# Fitting a nanobody to a monooxygenase surface

How can a binder cover nonpolar side chains without stranding the charges and backbone groups beside them? That is the problem posed by this site on the antibiotic biosynthesis monooxygenase of Chelatococcus asaccharovorans, where helices meet strands. Every structure and binding outcome here is computed, and none has been measured.

Target sequence: MTGIIEIVHFRLTSGSSEEDFLEEAKKASRFLQSCQGFVRRHLSKGGDGAWIDHVEWTDMEAARAAADALMKAPSLAAFIAAIDASSAVMAHNRLMLMAE

Starting nanobody: DVQLVESGGGLVNPGGSLRLSCAASGRTSSTSAMGWFRQAPGKEREFVVAILGGWLKLDAVSLEGRFTISRDNAKNTVYLQINSLRPEDTAVYYCASNRWEGTFRMSDEGDYAYWGQGTLVTVSS

Modelled complex:
């Protein structure tokens, strides 16, 4: 079974505060934790203001199912709205090596 | 692979509205985004609107919000609603979709792996 790393690089919309976004991101974490195949999430911000949302899934089917469910969750609408869609770059990578 | 088939094009009066459909078939679970592009006579194909996984939408700012994408996952179909049609909207409209592997940016034509044949929209002048 090969894990999948879902990565989204993005900036916030000009009207979004970091503090408000983090509150919405916490709601998104609780939602993702209830999804089948969720393993872990790291949300980070670089010095240039770009964010990276890094989520590990057990497989690609789990990642796709979670994305479909996320769009149907009204409580996550504010999280989605804070993301500047024109800045977003997404990738799904196979997990090839993990060290801790 | 994925096949995309557009429909709903035709002749329409200025100020009118039109809804285009794009039906996807084949290995549709291998895609995470769908979008619309258009090519007017004598011009290059340009981005119109896209949706990623049904949750993140992007539209071209120059189109002033007149173009709206929606998705019916049960039918593997996306729609393009075009309102307040103008003669300059005359173009062949193409539906496109990505491959889930690799990097994807919604407005980058080169990131789309699958394309339909297009449907013609003509707005009378």
């Amino acid at each position: 079974m090969t894990g999948i790393i879902e990565i989204v690089h993005f900036r916030l919309t000009s009207g979004s505060s970091e503090e408000d976004f983090l509150e919405e991101a916490k709601k998104a974490s609780r939602f993702l934790q209830s999804c089948q195949g969720f393993v872990r999430r790291h949300l980070s911000k670089g010095g240039d203001g770009a964010w990276i949302d890094h989520v590990e899934w057990t497989d690609m089917e789990a990642a796709r199912a979670a994305a479909d469910a996320l769009m149907k969750a009204p409580s996550l609408a504010a999280f989605i709205a804070a993301i500047d869609a024109s800045s977003a770059v997404m990738a799904h990578n196979r997990l090839m090596l993990m060290a801790e | 692979d994925v096949q995309l088939v557009e429909s709903g094009g035709g002749l329409v009066n200025p100020g009118g509205s039109l809804r285009l459909s794009c039906a996807a078939s084949g290995r549709t679970s291998s895609t995470s985004a769908m979008g619309w592009f258009r090519q007017a006579p004598g011009k290059e194909r340009e981005f119109v609107v896209a949706i990623l996984g049904g949750w993140l939408k992007l539209d071209a700012v120059s189109l002033e919000g007149r173009f709206t994408i929606s998705r019916d996952n049960a039918k593997n179909t996306v729609y393009l609603q075009i309102n307040s049609l103008r003669p300059e909207d005359t173009a062949v409209y193409y539906c496109a979709s990505n491959r889930w592997e690799g990097t994807f940016r919604m407005s980058d034509e080169g990131d789309y792996a699958y394309w339909g044949q297009g449907t013609l929209v003509t707005v009378s002048s």

Numbering runs sequentially along each chain, without an antibody scheme. Substitutions are always in the nanobody, and their contact partners belong to the target. Each mutant is built on and compared with the reference, the best design so far, initially the starting nanobody.

## Mutant 1

What does G54→Q / L58→K do in CDR2?

Prediction: The pair is disfavored by the calculation. In the reference, G54 grazes target M71, and L58 rests on target A85 and S86. The mutant has no reliable pose, so crowding at 54 and the new charge at 58 remain untested explanations.

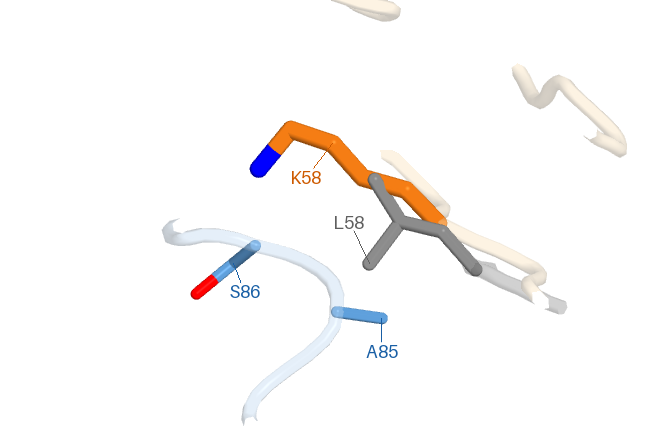
L58→K beside target A85 and S86, with the old side chain gray, the new one orange and target residues blue. These views use one predicted model apiece and draw its polar contacts as dashes; the description keeps to bonds found in a majority of the models.

## Mutant 2

How does F104→W / R105→M fare in CDR3?

Prediction: Binding is predicted to diminish sharply. F104 makes a backbone-to-backbone hydrogen bond with target M90, while R105 skims target A88 and V89. The mutant cannot be placed with confidence. A bulkier ring might disturb that backbone pairing, but the lost charge could also matter.

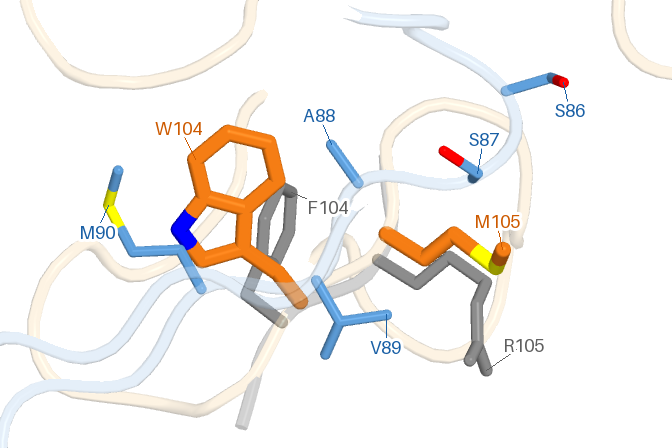
F104→W / R105→M with target residues S86 through M90.

## Mutant 3

What follows from T103→V / R105→K in CDR3?

Prediction: The calculation favors this mutant, which becomes the reference. V103, like threonine, only brushes target V89, M90 and A91, but offers this nonpolar strand a methyl in place of a hydroxyl. K105 settles against V89, which arginine only skimmed. Either substitution could supply the gain.

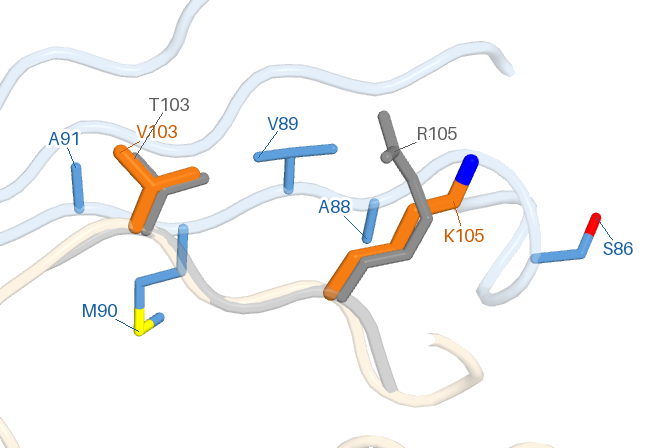
T103→V / R105→K near target V89, M90 and A91.

## Mutant 4

What is the effect of K57→R / E101→D / F104→I, spanning CDR2 and CDR3?

Prediction: Together they are predicted to boost binding, and all are carried forward. I104 keeps the backbone bond to target M90 and adds packing there, plausibly because a branched aliphatic chain suits the methionine. Position 57 still grazes target A85, and D101 brushes target H92 where glutamate had no steady partner. Nanobody W100 gains target I4, while its contact with target R64 and a backbone bond from S29 to R64 disappear. No substitution is isolated.

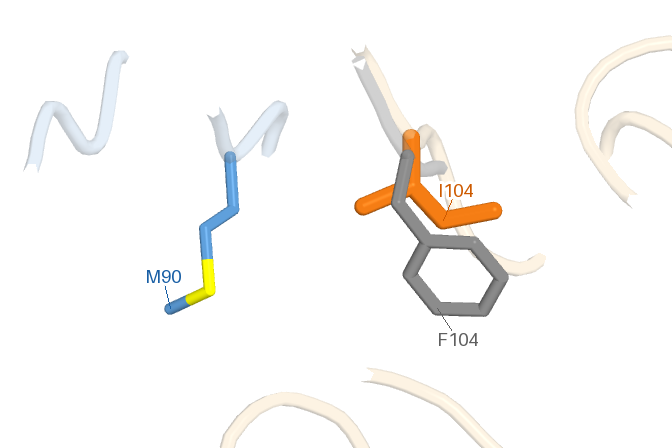
F104→I beside target M90.

## Mutant 5

How does T31→I / I51→L play out in CDR1 and CDR2?

Prediction: This pair is predicted to diminish binding. The faint contacts of T31 with target R64 and I51 with target M71 vanish, and nanobody W100 leaves target I4. Added hydrophobicity at 31 appears to find no partner.

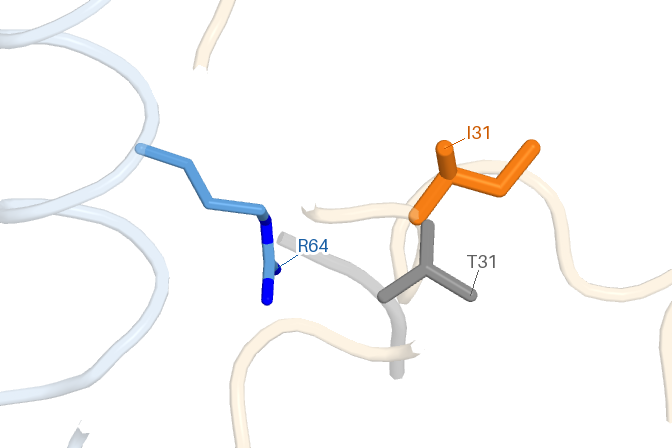
T31→I near target R64.

## Mutant 6

What happens with S29→D / L58→D in CDR1 and CDR2?

Prediction: Favored by the calculation, this mutant is the new reference. Where serine grazed target R64, D29 packs against it and forms a salt bridge, a plausible source of the gain. D58 keeps leucine's contacts with target A85 and S86. Nanobody T31 gains target H92, although W55 loses target I83 and the nanobody's positive R27 now lies near R64.

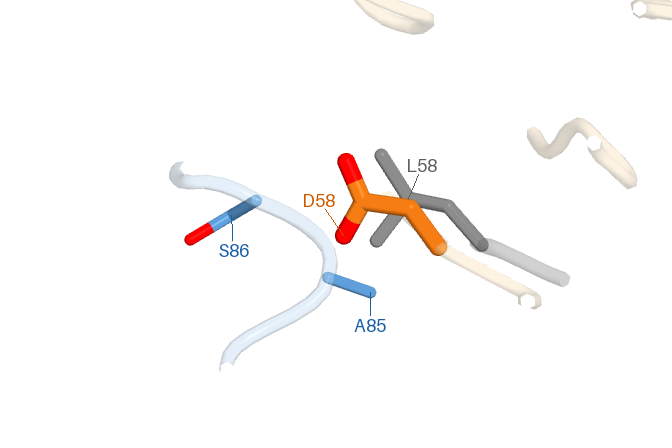
L58→D beside target A85 and S86.

## Mutant 7

What comes of D58→L / K105→R / M106→P in CDR2 and CDR3?

Prediction: The calculation disfavors the trio. Positions 58 and 105 keep their partners, but P106 only skims target A85 and A88, whereas methionine packed on A85. The salt bridge from D29 to target R64 is lost. New contacts from nanobody W55 to target V8, A67 and I83 apparently fail to compensate.

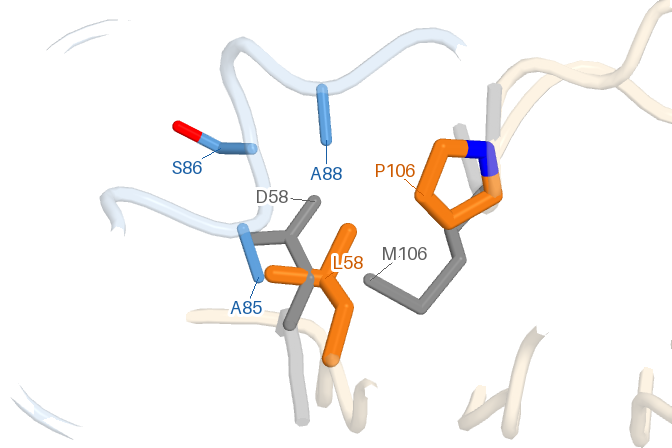
D58→L / M106→P near target A85, S86 and A88.

## Mutant 8

How does L52→V / G102→L / K105→R fare across CDR2 and CDR3?

Prediction: A large drop in binding is predicted. Locally little changes: 52 packs on target M90, 102 brushes M90 and A91, and 105 packs on V89. Farther away, D29 loses its bridge to target R64, while nanobody W55 gains target I83 and N73 hydrogen-bonds to target D68. The cost may lie in this rearrangement.

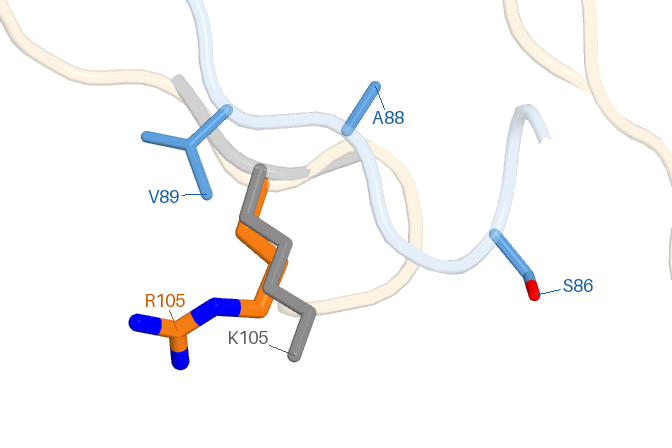
K105→R near target S86, A88 and V89.

## Mutant 9

What does K105→R / M106→P do with D58 left in place?

Prediction: It is strongly disfavored by the calculation. R105 still meets target V89, but P106 loosens the contact with target A85, and the pose shifts. Nanobody W55 finds new partners, while D29 stops packing on target R64 and T31 leaves target M60 and H92. Proline's rigid backbone may reshape CDR3.

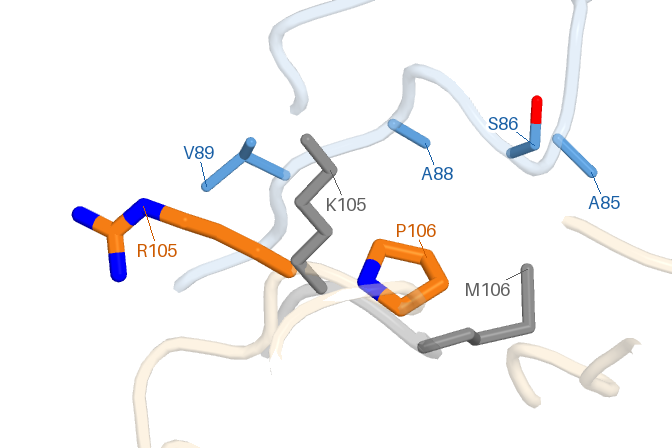
K105→R / M106→P near target A85, S86, A88 and V89.

## Mutant 10

What results from L52→V / D58→L in CDR2?

Prediction: Predicted binding is essentially unchanged, and the reference stays. V52 still packs on target M90, and L58 on target A85 and S86. Unless their effects cancel, both positions have some latitude, which points toward D29 as the useful half of mutant 6.

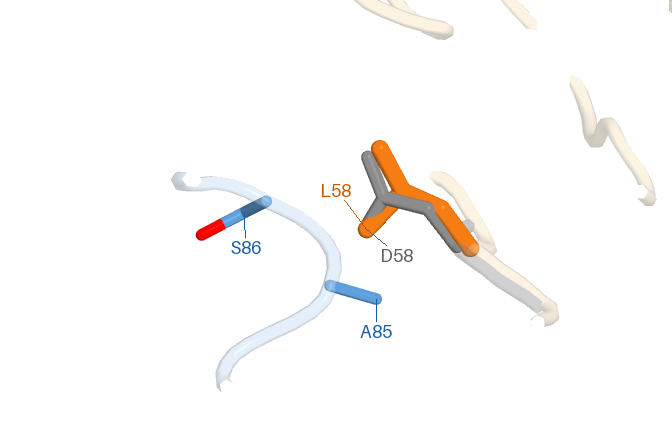
D58→L beside target A85 and S86.

## Mutant 11

How does L52→V / M106→P turn out in CDR2 and CDR3?

Prediction: The calculation weighs heavily against it. In the reference, L52 covers target M90 and M106 covers target A85, but the mutant yields no dependable pose. Since V52 is tolerated in mutant 10, proline is the likelier cause.

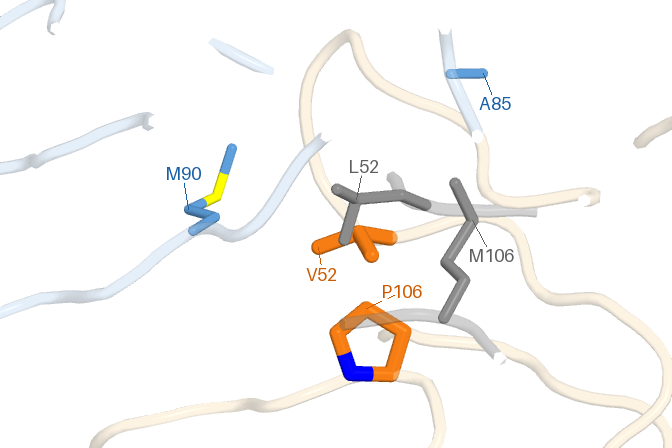
L52→V / M106→P with target A85 and M90.

## Mutant 12

What does V103→M / I104→F do along the target strand?

Prediction: These substitutions are predicted to diminish binding greatly. M103 packs on target V89 and A91, which valine only brushed, and nanobody W55 gains target I83. F104 keeps the backbone bond to target M90 but loses isoleucine's packing. The fit at 104 may matter more than added contact, though methionine could also be responsible.

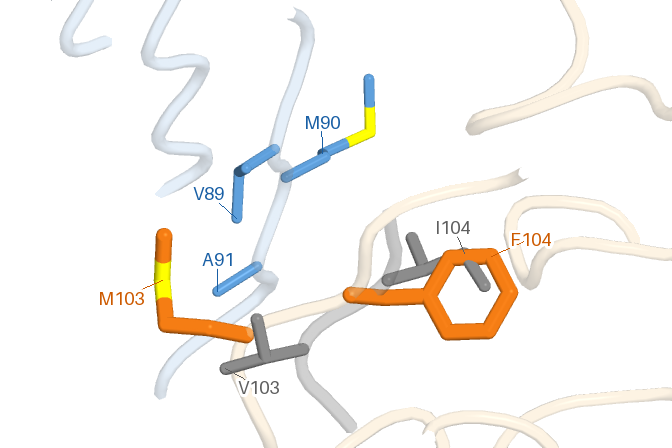
V103→M / I104→F along target V89, M90 and A91.

## Mutant 13

What follows from D29→S / M106→P in CDR1 and CDR3?

Prediction: The pair is strongly disfavored by the calculation, and no trustworthy pose emerges. Serine lacks the charge that pairs D29 with target R64, and proline lacks the long chain that M106 lays on target A85. Their costs cannot be separated.

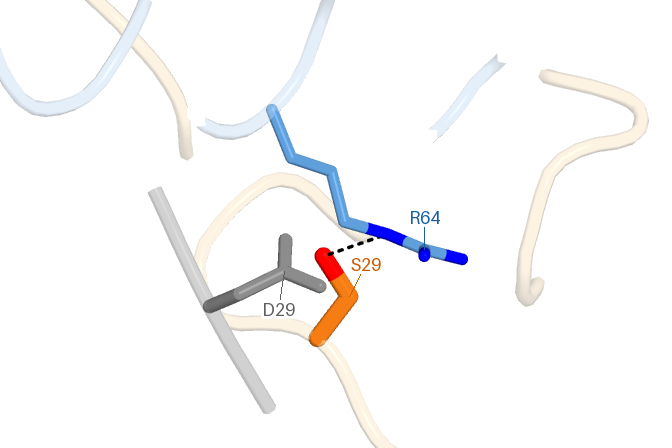
D29→S near target R64.

## Mutant 14

How does D29→E / G54→L / I104→D, touching every CDR, fare?

Prediction: Computed binding diminishes steeply, and the pose is uncertain. Glutamate lengthens the acid facing target R64, leucine adds bulk near target M71, and aspartate puts a charge where I104 packed on target M90. Burying that charge could be costly, but any of the three may contribute.

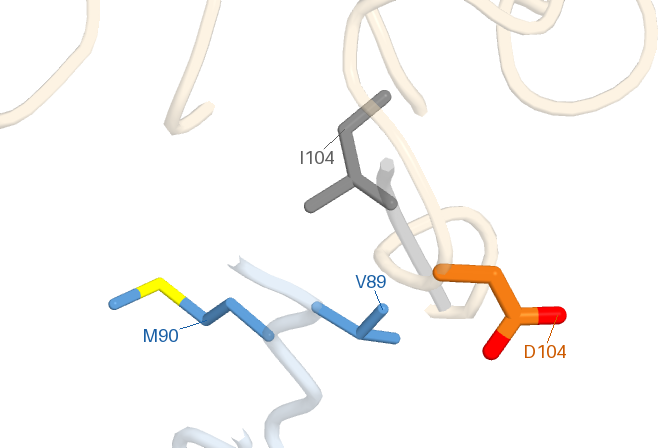
I104→D near target V89 and M90, with the mutant laid onto the reference pose.

## Mutant 15

What happens with G102→L / K105→R in CDR3?

Prediction: The calculation disfavors this by a wide margin. L102 skims target M90 and A91 just as glycine did, while R105 trades packing on V89 for glancing contacts from S86 to V89. Nanobody I104 stops packing on M90, and S30 loses its hydrogen bond to target D68, despite gains at W55 and N73. CDR3 seems less well seated.

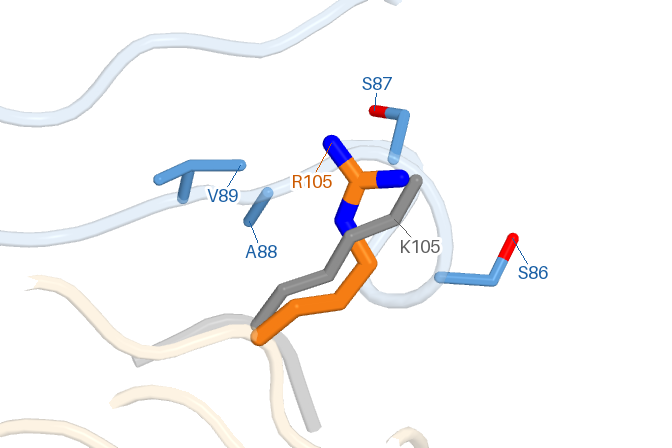
K105→R alongside target residues S86 through V89.

## Mutant 16

What is the effect of L52→V / K105→R in CDR2 and CDR3?

Prediction: A much diminished affinity is predicted. V52 stays on target M90, and R105 keeps target V89 while adding a hydrogen bond to the backbone of target S86. Nanobody W55 and L56 gain packing, but D29 loses its bridge to target R64. Given mutant 10, arginine is the likelier cause, perhaps through repositioning the nanobody.

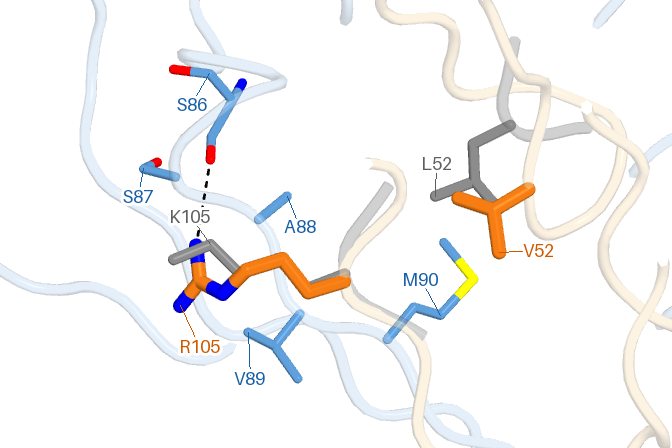
L52→V / K105→R with target residues S86 through M90.

## Mutant 17

What comes of D58→I / D101→T in CDR2 and CDR3?

Prediction: This mutant is heavily disfavored by the calculation. I58 keeps target A85 but loses S86. In the current reference D101 forms a salt bridge with target R94, whereas neutral T101 only brushes target H92 and N93. The bridge from D29 to target R64 also goes. Lost charge pairing plausibly outweighs new contacts at nanobody T28 and W55.

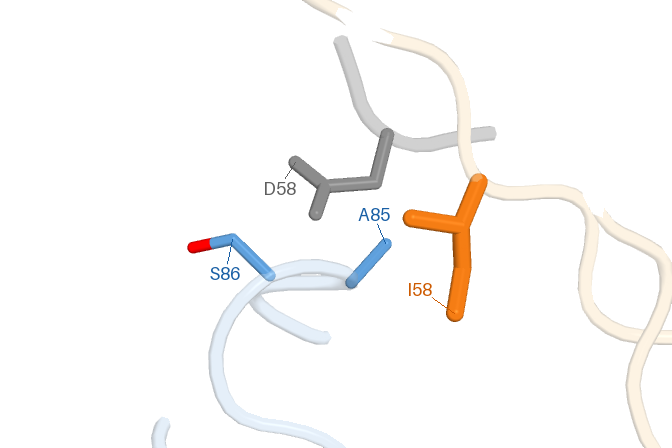
D58→I beside target A85 and S86.

## Mutant 18

How does G54→L / I104→L play out in CDR2 and CDR3?

Prediction: The pair is predicted to diminish binding severely, and no convincing pose is found. L54 adds bulk where glycine grazed target M71, while L104 moves the branch point of the chain packed on target M90. Either shape might fit poorly.

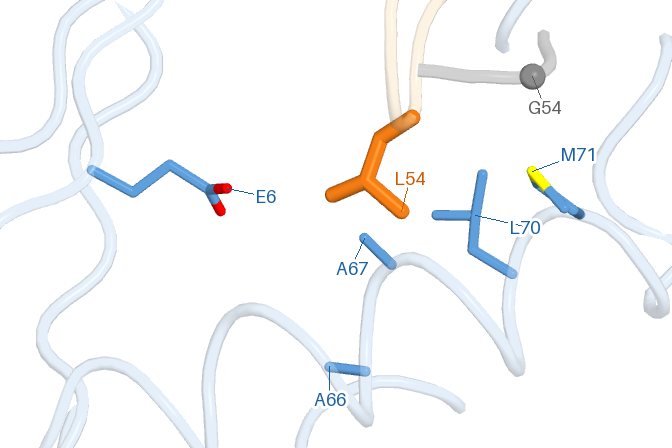
G54→L near target A67, L70 and M71, with the mutant laid onto the reference pose.

## Mutant 19

What does G54→W / R57→L do in CDR2?

Prediction: The calculation strongly disfavors it and leaves the pose unresolved. G54 and R57 only graze target M71 and A85, respectively. Every replacement of G54 accompanies an unreliable pose, suggesting a need for glycine's small size or flexibility, though none is tested alone.

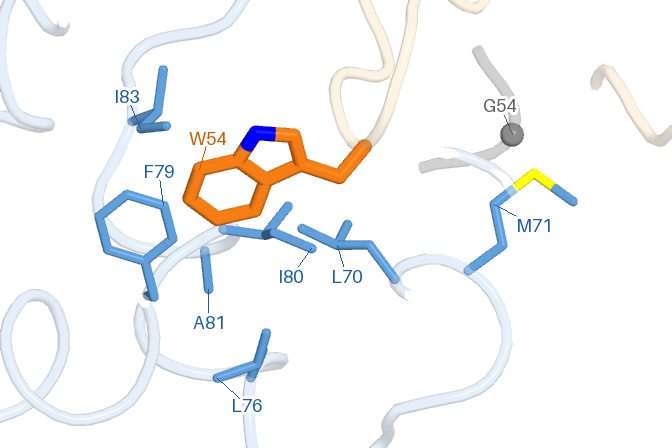
G54→W near target L70, M71 and I80, with the mutant laid onto the reference pose.

## What this target wants from a binder

The best design is mutant 6, which has a confidently modelled interface and is predicted to bind far better than the start. It carries S29→D / K57→R / L58→D / E101→D / T103→V / F104→I / R105→K.

Final nanobody: DVQLVESGGGLVNPGGSLRLSCAASGRTDSTSAMGWFRQAPGKEREFVVAILGGWLRDDAVSLEGRFTISRDNAKNTVYLQINSLRPEDTAVYYCASNRWDGVIKMSDEGDYAYWGQGTLVTVSS

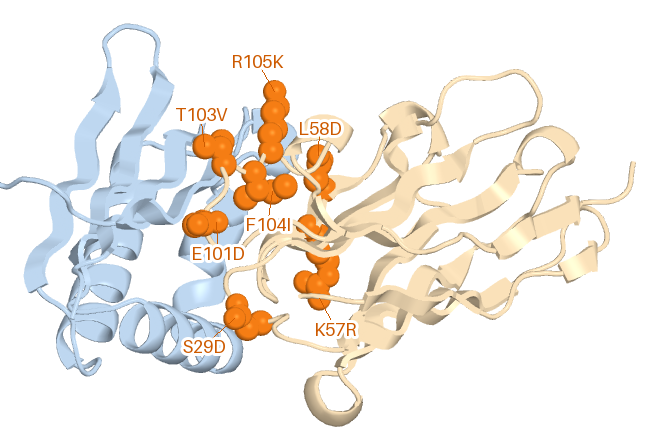
The final complex, with the target pale blue, the nanobody pale orange and side chains that differ from the start as orange spheres.

The predictions favor nonpolar packing supported by well-placed acids. In CDR3, I104 pairs its backbone with target M90 and packs against it, with V103 alongside, K105 on target V89 and M106 on target A85. Nanobody W55 covers target L70, M71 and I80, and W100 covers target I4 and M60, though neither tryptophan is varied. Nanobody D29 and D101 pair with target R64 and R94, while the small polar S30 and T31 meet target D68 and H92.

Positions 52 and 58 appear more forgiving, accepting valine and leucine together. The predictions disfavor mutants that replace G54 or I104, put leucine at 102, arginine at 105 or proline at 106, or remove either salt-bridging acid. These lessons all come from combined substitutions, so individual blame remains an inference. Extra contacts, especially at W55, often accompany poorer outcomes, and the calculation favors keeping the strand packing and salt bridges together.